The starting design is a 126-residue nanobody, modelled against a DUF4258 domain-containing protein from Erysipelotrichales. Its CDR1 and CDR2 sit on one of the target's helices, while CDR3 reaches across to a neighbouring strand.

Target sequence: MDLTSKVKEIRKFAKFGLVQFSKHCHERGLERGLSQLMILDMLTDNNNTIAQYKEHYKGANHPSYVILAKCHQNKKYYHIVIYEEVSALGGRKFSVSTVYQPSQNYFSHNGRYLKKKKDRLTTAHH

Starting nanobody: QVQLQESGGGLVQAGGSLRLSCAASGNTSNIHTMGWYRQAPGKERELVASIGYSGRADYADSVKGRFTISRDNAKNTVYLQMNSLKPEDTAVYYCAARVVRGLGGYGRTEGVQEYWGQGTQVTVSS

Residues are numbered sequentially along each chain, without an antibody numbering scheme. The target's helix presents Leu37, Met38, Leu40 and the acidic Asp41, and its strand runs from Val19 to Phe21. All structures and effects described here come from computer prediction, and none has been measured. Each round mutates the best design so far, called the reference, and is compared with it.

## Round 1: R98M+T109D+E110W

In CDR3, Thr109 hydrogen bonds to the backbone of the target's Gly17 and Val19 and rests against Phe21. Arg98 only grazes the target's Lys15 and Phe16, as Glu110 does Gly17.

The combination is predicted to be severely damaging and is dropped. No reliable binding mode emerges. Placing a charged aspartate beside the target's Phe21 could be costly, but any of the three mutations may be responsible.

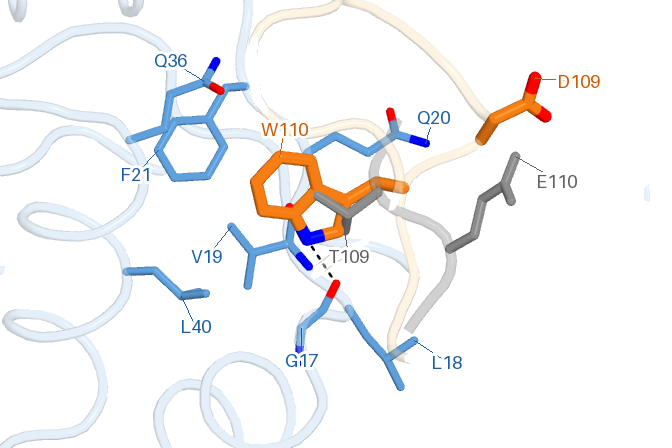
E110W and T109D near the target's Gly17, Val19 and Phe21, with old side chains in gray, new ones in orange and target residues in blue. These views use one predicted model apiece and draw its polar contacts as dashes; the text follows the consensus of the predictions, so the two can differ.

## Round 2: S54T+R56S

In CDR2, Ser54 hydrogen bonds to the target's Asp41, while Arg56 bonds to Thr44 and lies against Asp45 and His72.

The pair is predicted to be harmless but brings no gain, so the reference stays. Thr54 keeps the Asp41 bond, touches Met38 and Cys71, and pairs its backbone with Gln73. Ser56 bonds to Asp45. These contacts may offset those lost with the arginine.

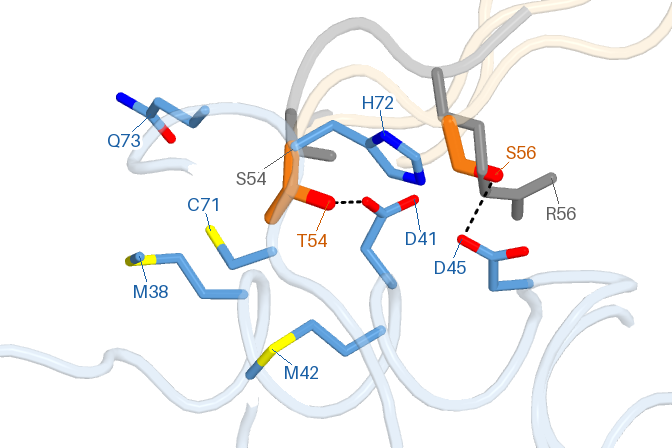
S54T and R56S beside the target's Met38, Asp41, Asp45 and Gln73.

## Round 3: L103M+Y106N

The binder's Leu103 nestles against the target's Gln36 and Leu37, and Tyr106 leans on Lys23.

The calculation disfavors this variant, and it is set aside. Its placement is too uncertain to read contacts from. A more flexible chain and a small polar amide may cover this surface less well, though their effects cannot be separated.

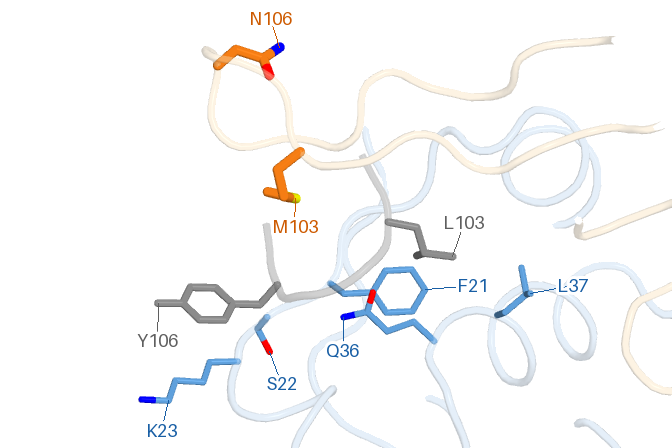
L103M and Y106N, laid onto the reference's pose, near the target's Lys23, Gln36 and Leu37.

## Round 4: H32L+V112M

His32 in CDR1 lies on the target's Leu37 and Leu40. Val112 in CDR3 touches the target's Phe16 and shares a backbone hydrogen bond with it.

This variant is expected to be a much stronger binder and becomes the reference. Leu32 contacts both leucines plus Asp41, against which the binder's Tyr53 and Ser54 now also settle. Met112 touches Phe16 and Gly17 but loses the backbone bond. A nonpolar leucine plausibly suits the helix's greasy patch better than histidine, although methionine may share the credit.

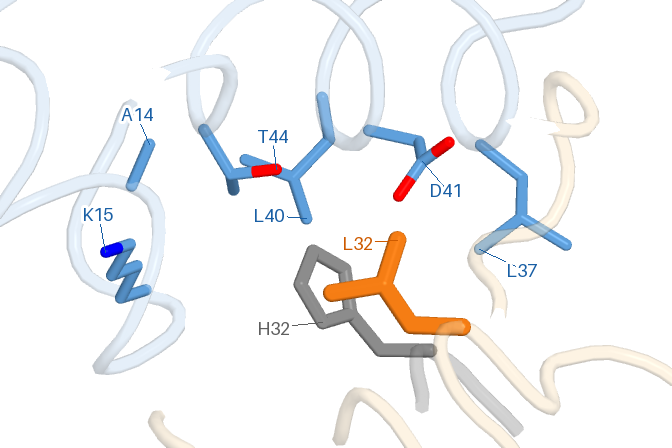
H32L facing the target's Leu37, Leu40 and Asp41.

## Round 5: Y53F+A57T+T109V

The binder's Tyr53 covers the target's Leu37, Met38 and Asp41, with backbone bonds to Asp41 and Gln73. Ala57 makes no lasting contact, and Thr109 bonds to Gly17 and Val19.

Together the mutations are predicted to be tolerated, leaving the reference in place. Phe53 keeps the backbone bonds and the hydrophobic contacts, Thr57 stays clear of the target, and Val109 rests against Gly17 and Val19 without bonding. The binder's Arg56 gains a salt bridge to Asp41. Neither lost hydroxyl appears essential.

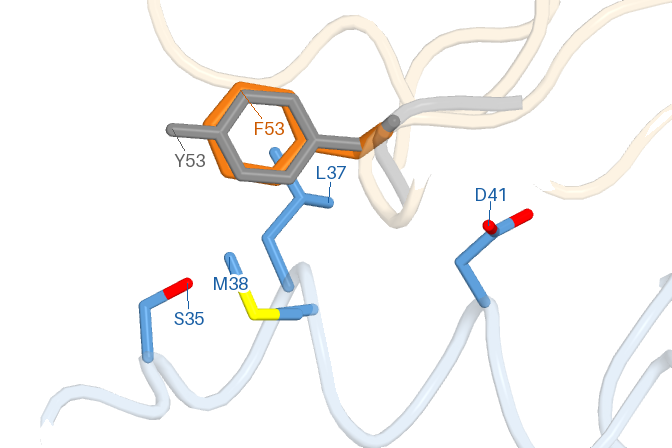
Y53F beside the target's Leu37, Met38 and Asp41.

## Round 6: I31W+R98E+E110H

The binder's Ile31 and Glu110 skim the target's Leu37 and Gly17, respectively. Arg98 now hydrogen bonds to the backbone of the target's Lys15.

The set is predicted to be harmful and is not kept. Trp31 remains peripheral, Glu98 forms a salt bridge with Lys15, and His110 bonds to Gly17 and touches Phe21. Elsewhere, the binder's Ser54 fits less closely against Asp41, and Leu103 leaves Phe21. Those losses may outweigh the attractive new contacts.

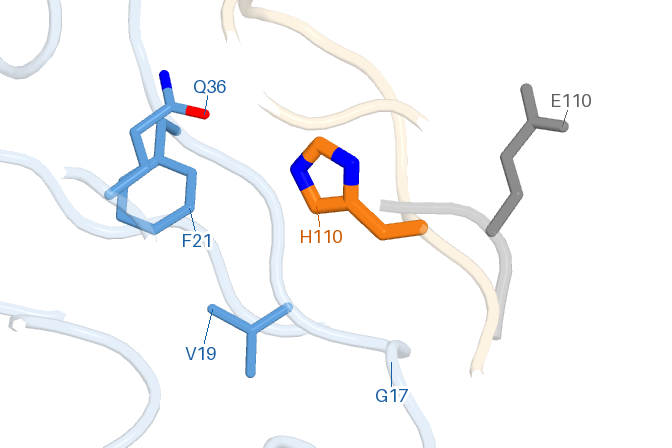
E110H near the target's Gly17, Val19 and Phe21.

## Round 7: Y53F

This time the binder's Tyr53, which lies over the target's Leu37, Met38 and Asp41, changes alone.

The calculation is indifferent, and the reference stands. Phe53 covers the same residues and keeps the backbone bond to Asp41, though not the one to Gln73. The position seems to rely on its nonpolar bulk and main chain, with little help from the hydroxyl.

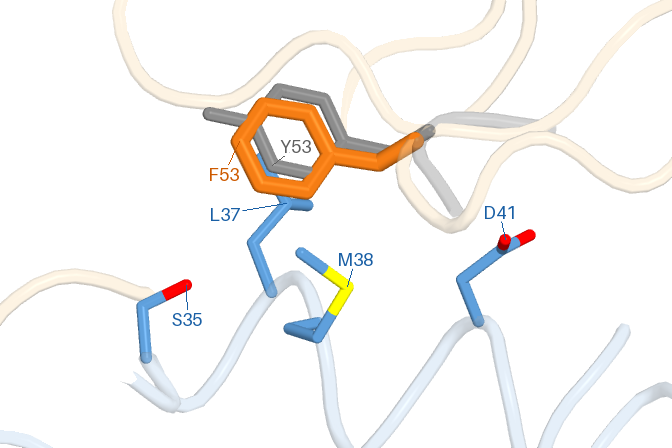
Y53F on its own, with the target's Leu37, Met38 and Asp41.

## Round 8: Y106G

The binder's Tyr106 rests against the target's Ser22 and Lys23. Glycine removes its side chain entirely.

The loss is predicted to be harmless, with no benefit to carry forward. Gly106 only brushes Phe21, and the binder's Gly105 loses its bond to Gln36. Despite its size, the tyrosine apparently contributes little overall.

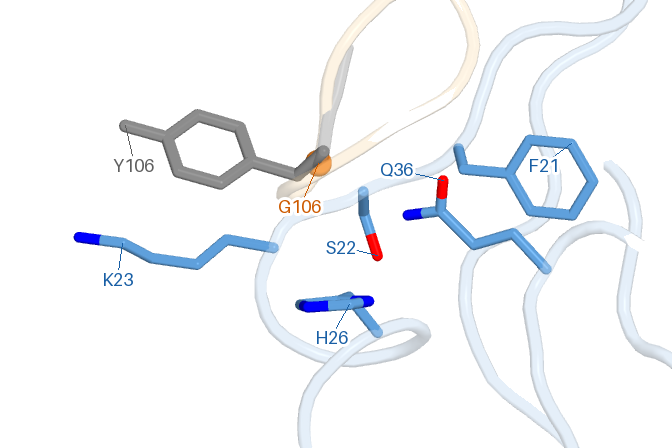
Y106G near the target's Phe21, Ser22 and Lys23.

## Round 9: G52D+Y53H+R56Y+G105R

The binder's Gly52 sits at the edge of the target's Asp41, and Tyr53 covers the helix. Arg56 bonds to Thr44 and forms a salt bridge with Asp45, while Gly105 bonds through its backbone to Gln36.

This variant is expected to be a far weaker binder and is discarded. The prediction cannot place it with confidence. Repulsion between the new Asp52 and the target's Asp41 is one possibility, and the lost salt bridge or a more polar residue 53 could also matter.

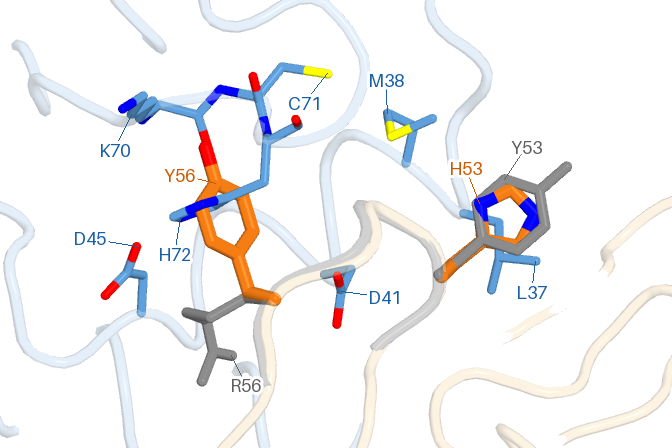
R56Y and Y53H, laid onto the reference's pose, near the target's Leu37, Asp41, Asp45 and His72.

## Round 10: S54P

The binder's Ser54 holds the target's Asp41 through both side chain and backbone, and also makes backbone bonds with His72 and Gln73.

Proline is predicted to be highly damaging, so serine stays. No dependable pose is found. Proline lacks both a hydroxyl and a backbone NH, and it restricts the loop's shape, so it probably dismantles this network. Threonine, tolerated in round 2, retains both groups.

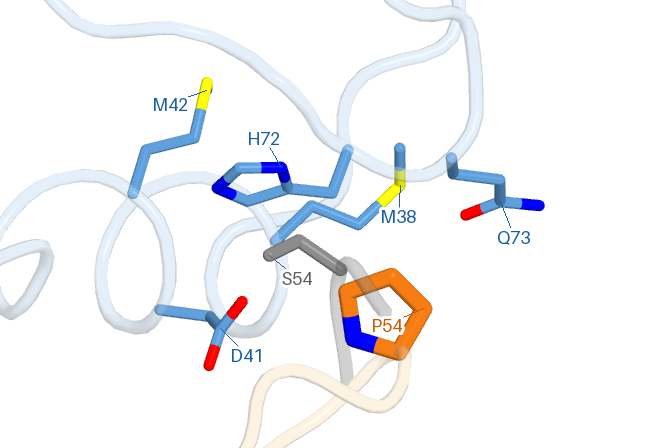
S54P beside the target's Asp41, His72 and Gln73.

## Round 11: Y53F+Y106G+G107Y+T109V

The binder's Gly107 pairs its backbone with the target's Phe21. Tyr53 covers the helix, Tyr106 touches Ser22 and Lys23, and Thr109 bonds to Gly17 and Val19.

The calculation favors this combination, making it the new reference. Tyr107 keeps the backbone pairing and lays its ring against Lys23 and His26. Gly106 bonds to Gln36, Phe53 stays on Leu37 and Met38, and Val109 touches Gly17. The other three mutations appeared in neutral variants, which points toward the new ring at 107, but G107Y is not tested alone.

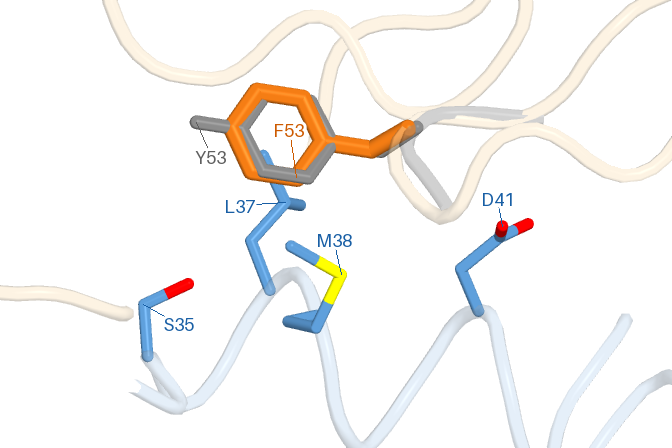
Y53F, one of this round's mutations, with the target's Leu37, Met38 and Asp41.

## Round 12: G106S

The binder's Gly106 contacts the target through a backbone hydrogen bond to Gln36.

Serine is predicted to be advantageous and joins the reference. Ser106 makes no persistent target contact, although the binder's Leu103 regains its contact with Leu37. Direct contacts at 106 do not explain the gain; serine may steady the loop by being less flexible than glycine.

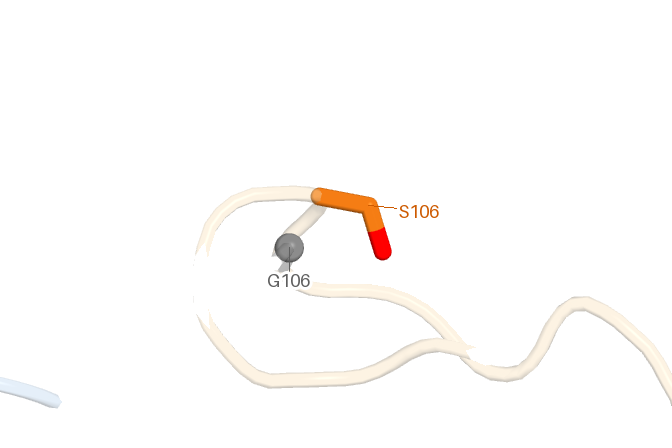
G106S, with no target residue close enough to be drawn.

## Round 13: G52Y+L103F+Y107S+R108K

The binder's Gly52 borders the target's Asp41, and Leu103 contacts Phe21, Gln36 and Leu37. Tyr107 lies against Lys23 and His26, and Arg108 against Gln20.

A weaker binder is expected here, and the reference is unchanged. Tyr52 reaches Thr44 and Phe103 adds Leu40, but Ser107 keeps only its backbone pairing and Lys108 hardly meets the target. The binder's Leu32 also loses Leu40. The missing ring at 107 and a disturbed fit on the helix are both plausible causes.

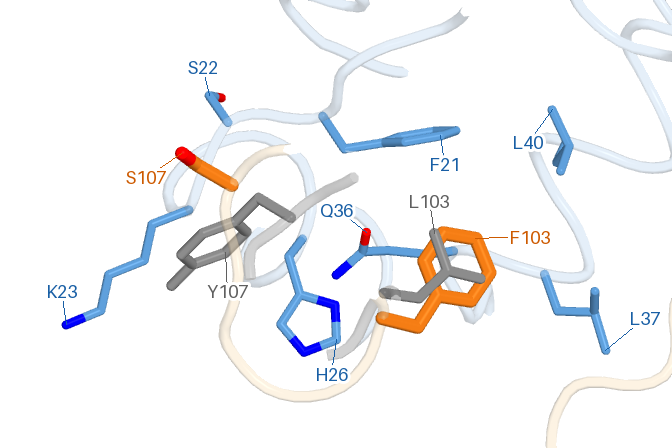
Y107S and L103F among the target's Phe21, Lys23, His26, Leu37 and Leu40.

## Round 14: L32W

The binder's Leu32 fits against the target's Leu37, Leu40 and Asp41.

Tryptophan is strongly disfavored by the calculation, and leucine is retained. The model finds no convincing way to seat the variant. Since histidine and leucine both fit here, the larger double ring probably crowds the helix.

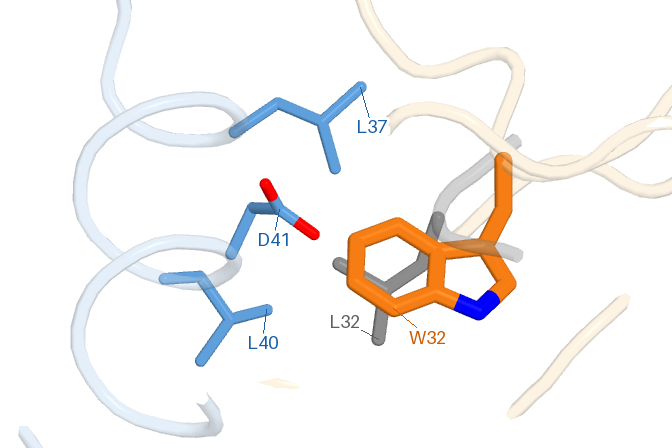
L32W facing the target's Leu37, Leu40 and Asp41.

## Round 15: F53M+Y107S+R108T+V109P

The binder's Phe53 covers the target's Leu37, Met38 and Asp41. Along CDR3, Tyr107 engages Phe21, Lys23 and His26, Arg108 touches Gln20, and Val109 touches Gly17.

These mutations are predicted to be harmful and go no further. Met53 keeps Leu37 and Met38, and Pro109 contacts Gly17, Val19 and Gln20. However, Ser107 loses even the backbone pairing with Phe21, and Thr108 disengages. A looser hold on the strand is a likely cause, though no single mutation can be blamed.

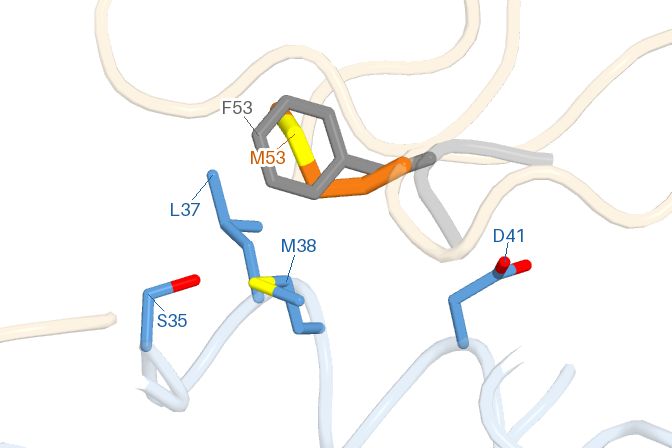
F53M beside the target's Leu37, Met38 and Asp41.

## Round 16: F53I+R56H+Y107F

The binder's Phe53 lies on the helix, Arg56 engages the target's Thr44, Asp45 and His72, and Tyr107 rests against Lys23 and His26.

The trio is predicted to be helpful and becomes the reference. Ile53 still covers Leu37, Met38 and Asp41. His56 gives up the Asp45 salt bridge but hydrogen bonds to Asp41 and Thr44, and the binder's Asp58 gains a bond to Asn46. Phe107 keeps the tyrosine's contacts and adds close contact with Phe21. A snugger fit in both loops may explain the shared gain.

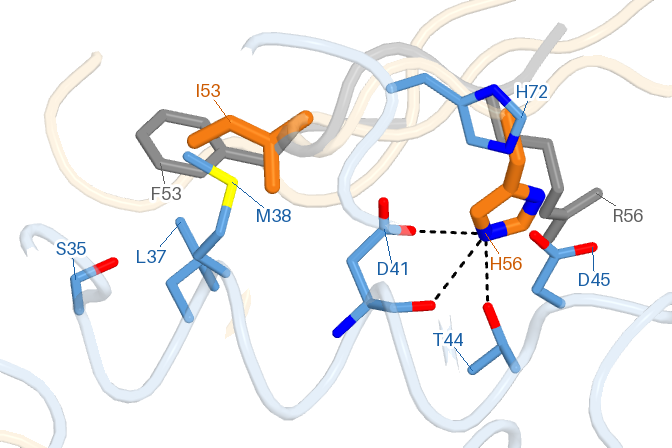
R56H and F53I along the target's Leu37, Met38, Asp41, Thr44 and His72.

## What this target wants

The round 16 design is the best overall. It carries H32L+Y53I+R56H+Y106S+G107F+T109V+V112M, has a confidently modelled interface, and is expected to be a much stronger binder than the start.

Final nanobody: QVQLQESGGGLVQAGGSLRLSCAASGNTSNILTMGWYRQAPGKERELVASIGISGHADYADSVKGRFTISRDNAKNTVYLQMNSLKPEDTAVYYCAARVVRGLGGSFRVEGMQEYWGQGTQVTVSS

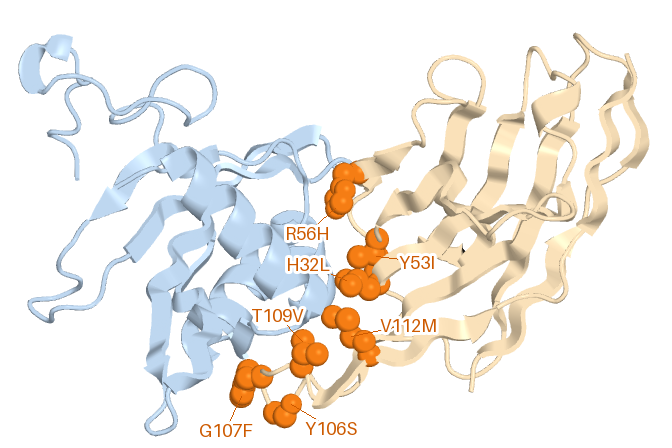
The final complex, with the target in pale blue, the binder in pale orange and side chains that differ from the start as orange spheres.

The predictions favor nonpolar cover for the target's Leu37, Met38 and Leu40. Leucine suits binder positions 32 and 103, while position 53 accepts an aromatic ring or isoleucine. Around the target's Asp41 and Thr44, they favor hydrogen bonding from a small hydroxyl side chain and an available backbone NH at 54. Histidine serves well at 56, where arginine's charge appears dispensable.

Along the strand, the favored designs pair binder residue 107 with the target's Phe21 and extend an aromatic ring toward Lys23 and His26. Serine is preferred to glycine at 106, and valine suffices at 109. Met112 arrives with the large predicted gain of round 4 but has no steady contact in the final model, so its role is uncertain.

The clearest things to avoid are tryptophan at binder position 32 and proline at 54, each strongly disfavored alone. The predictions also caution against serine at 107 and aspartate at 52 or 109, though that evidence comes only from combined mutations.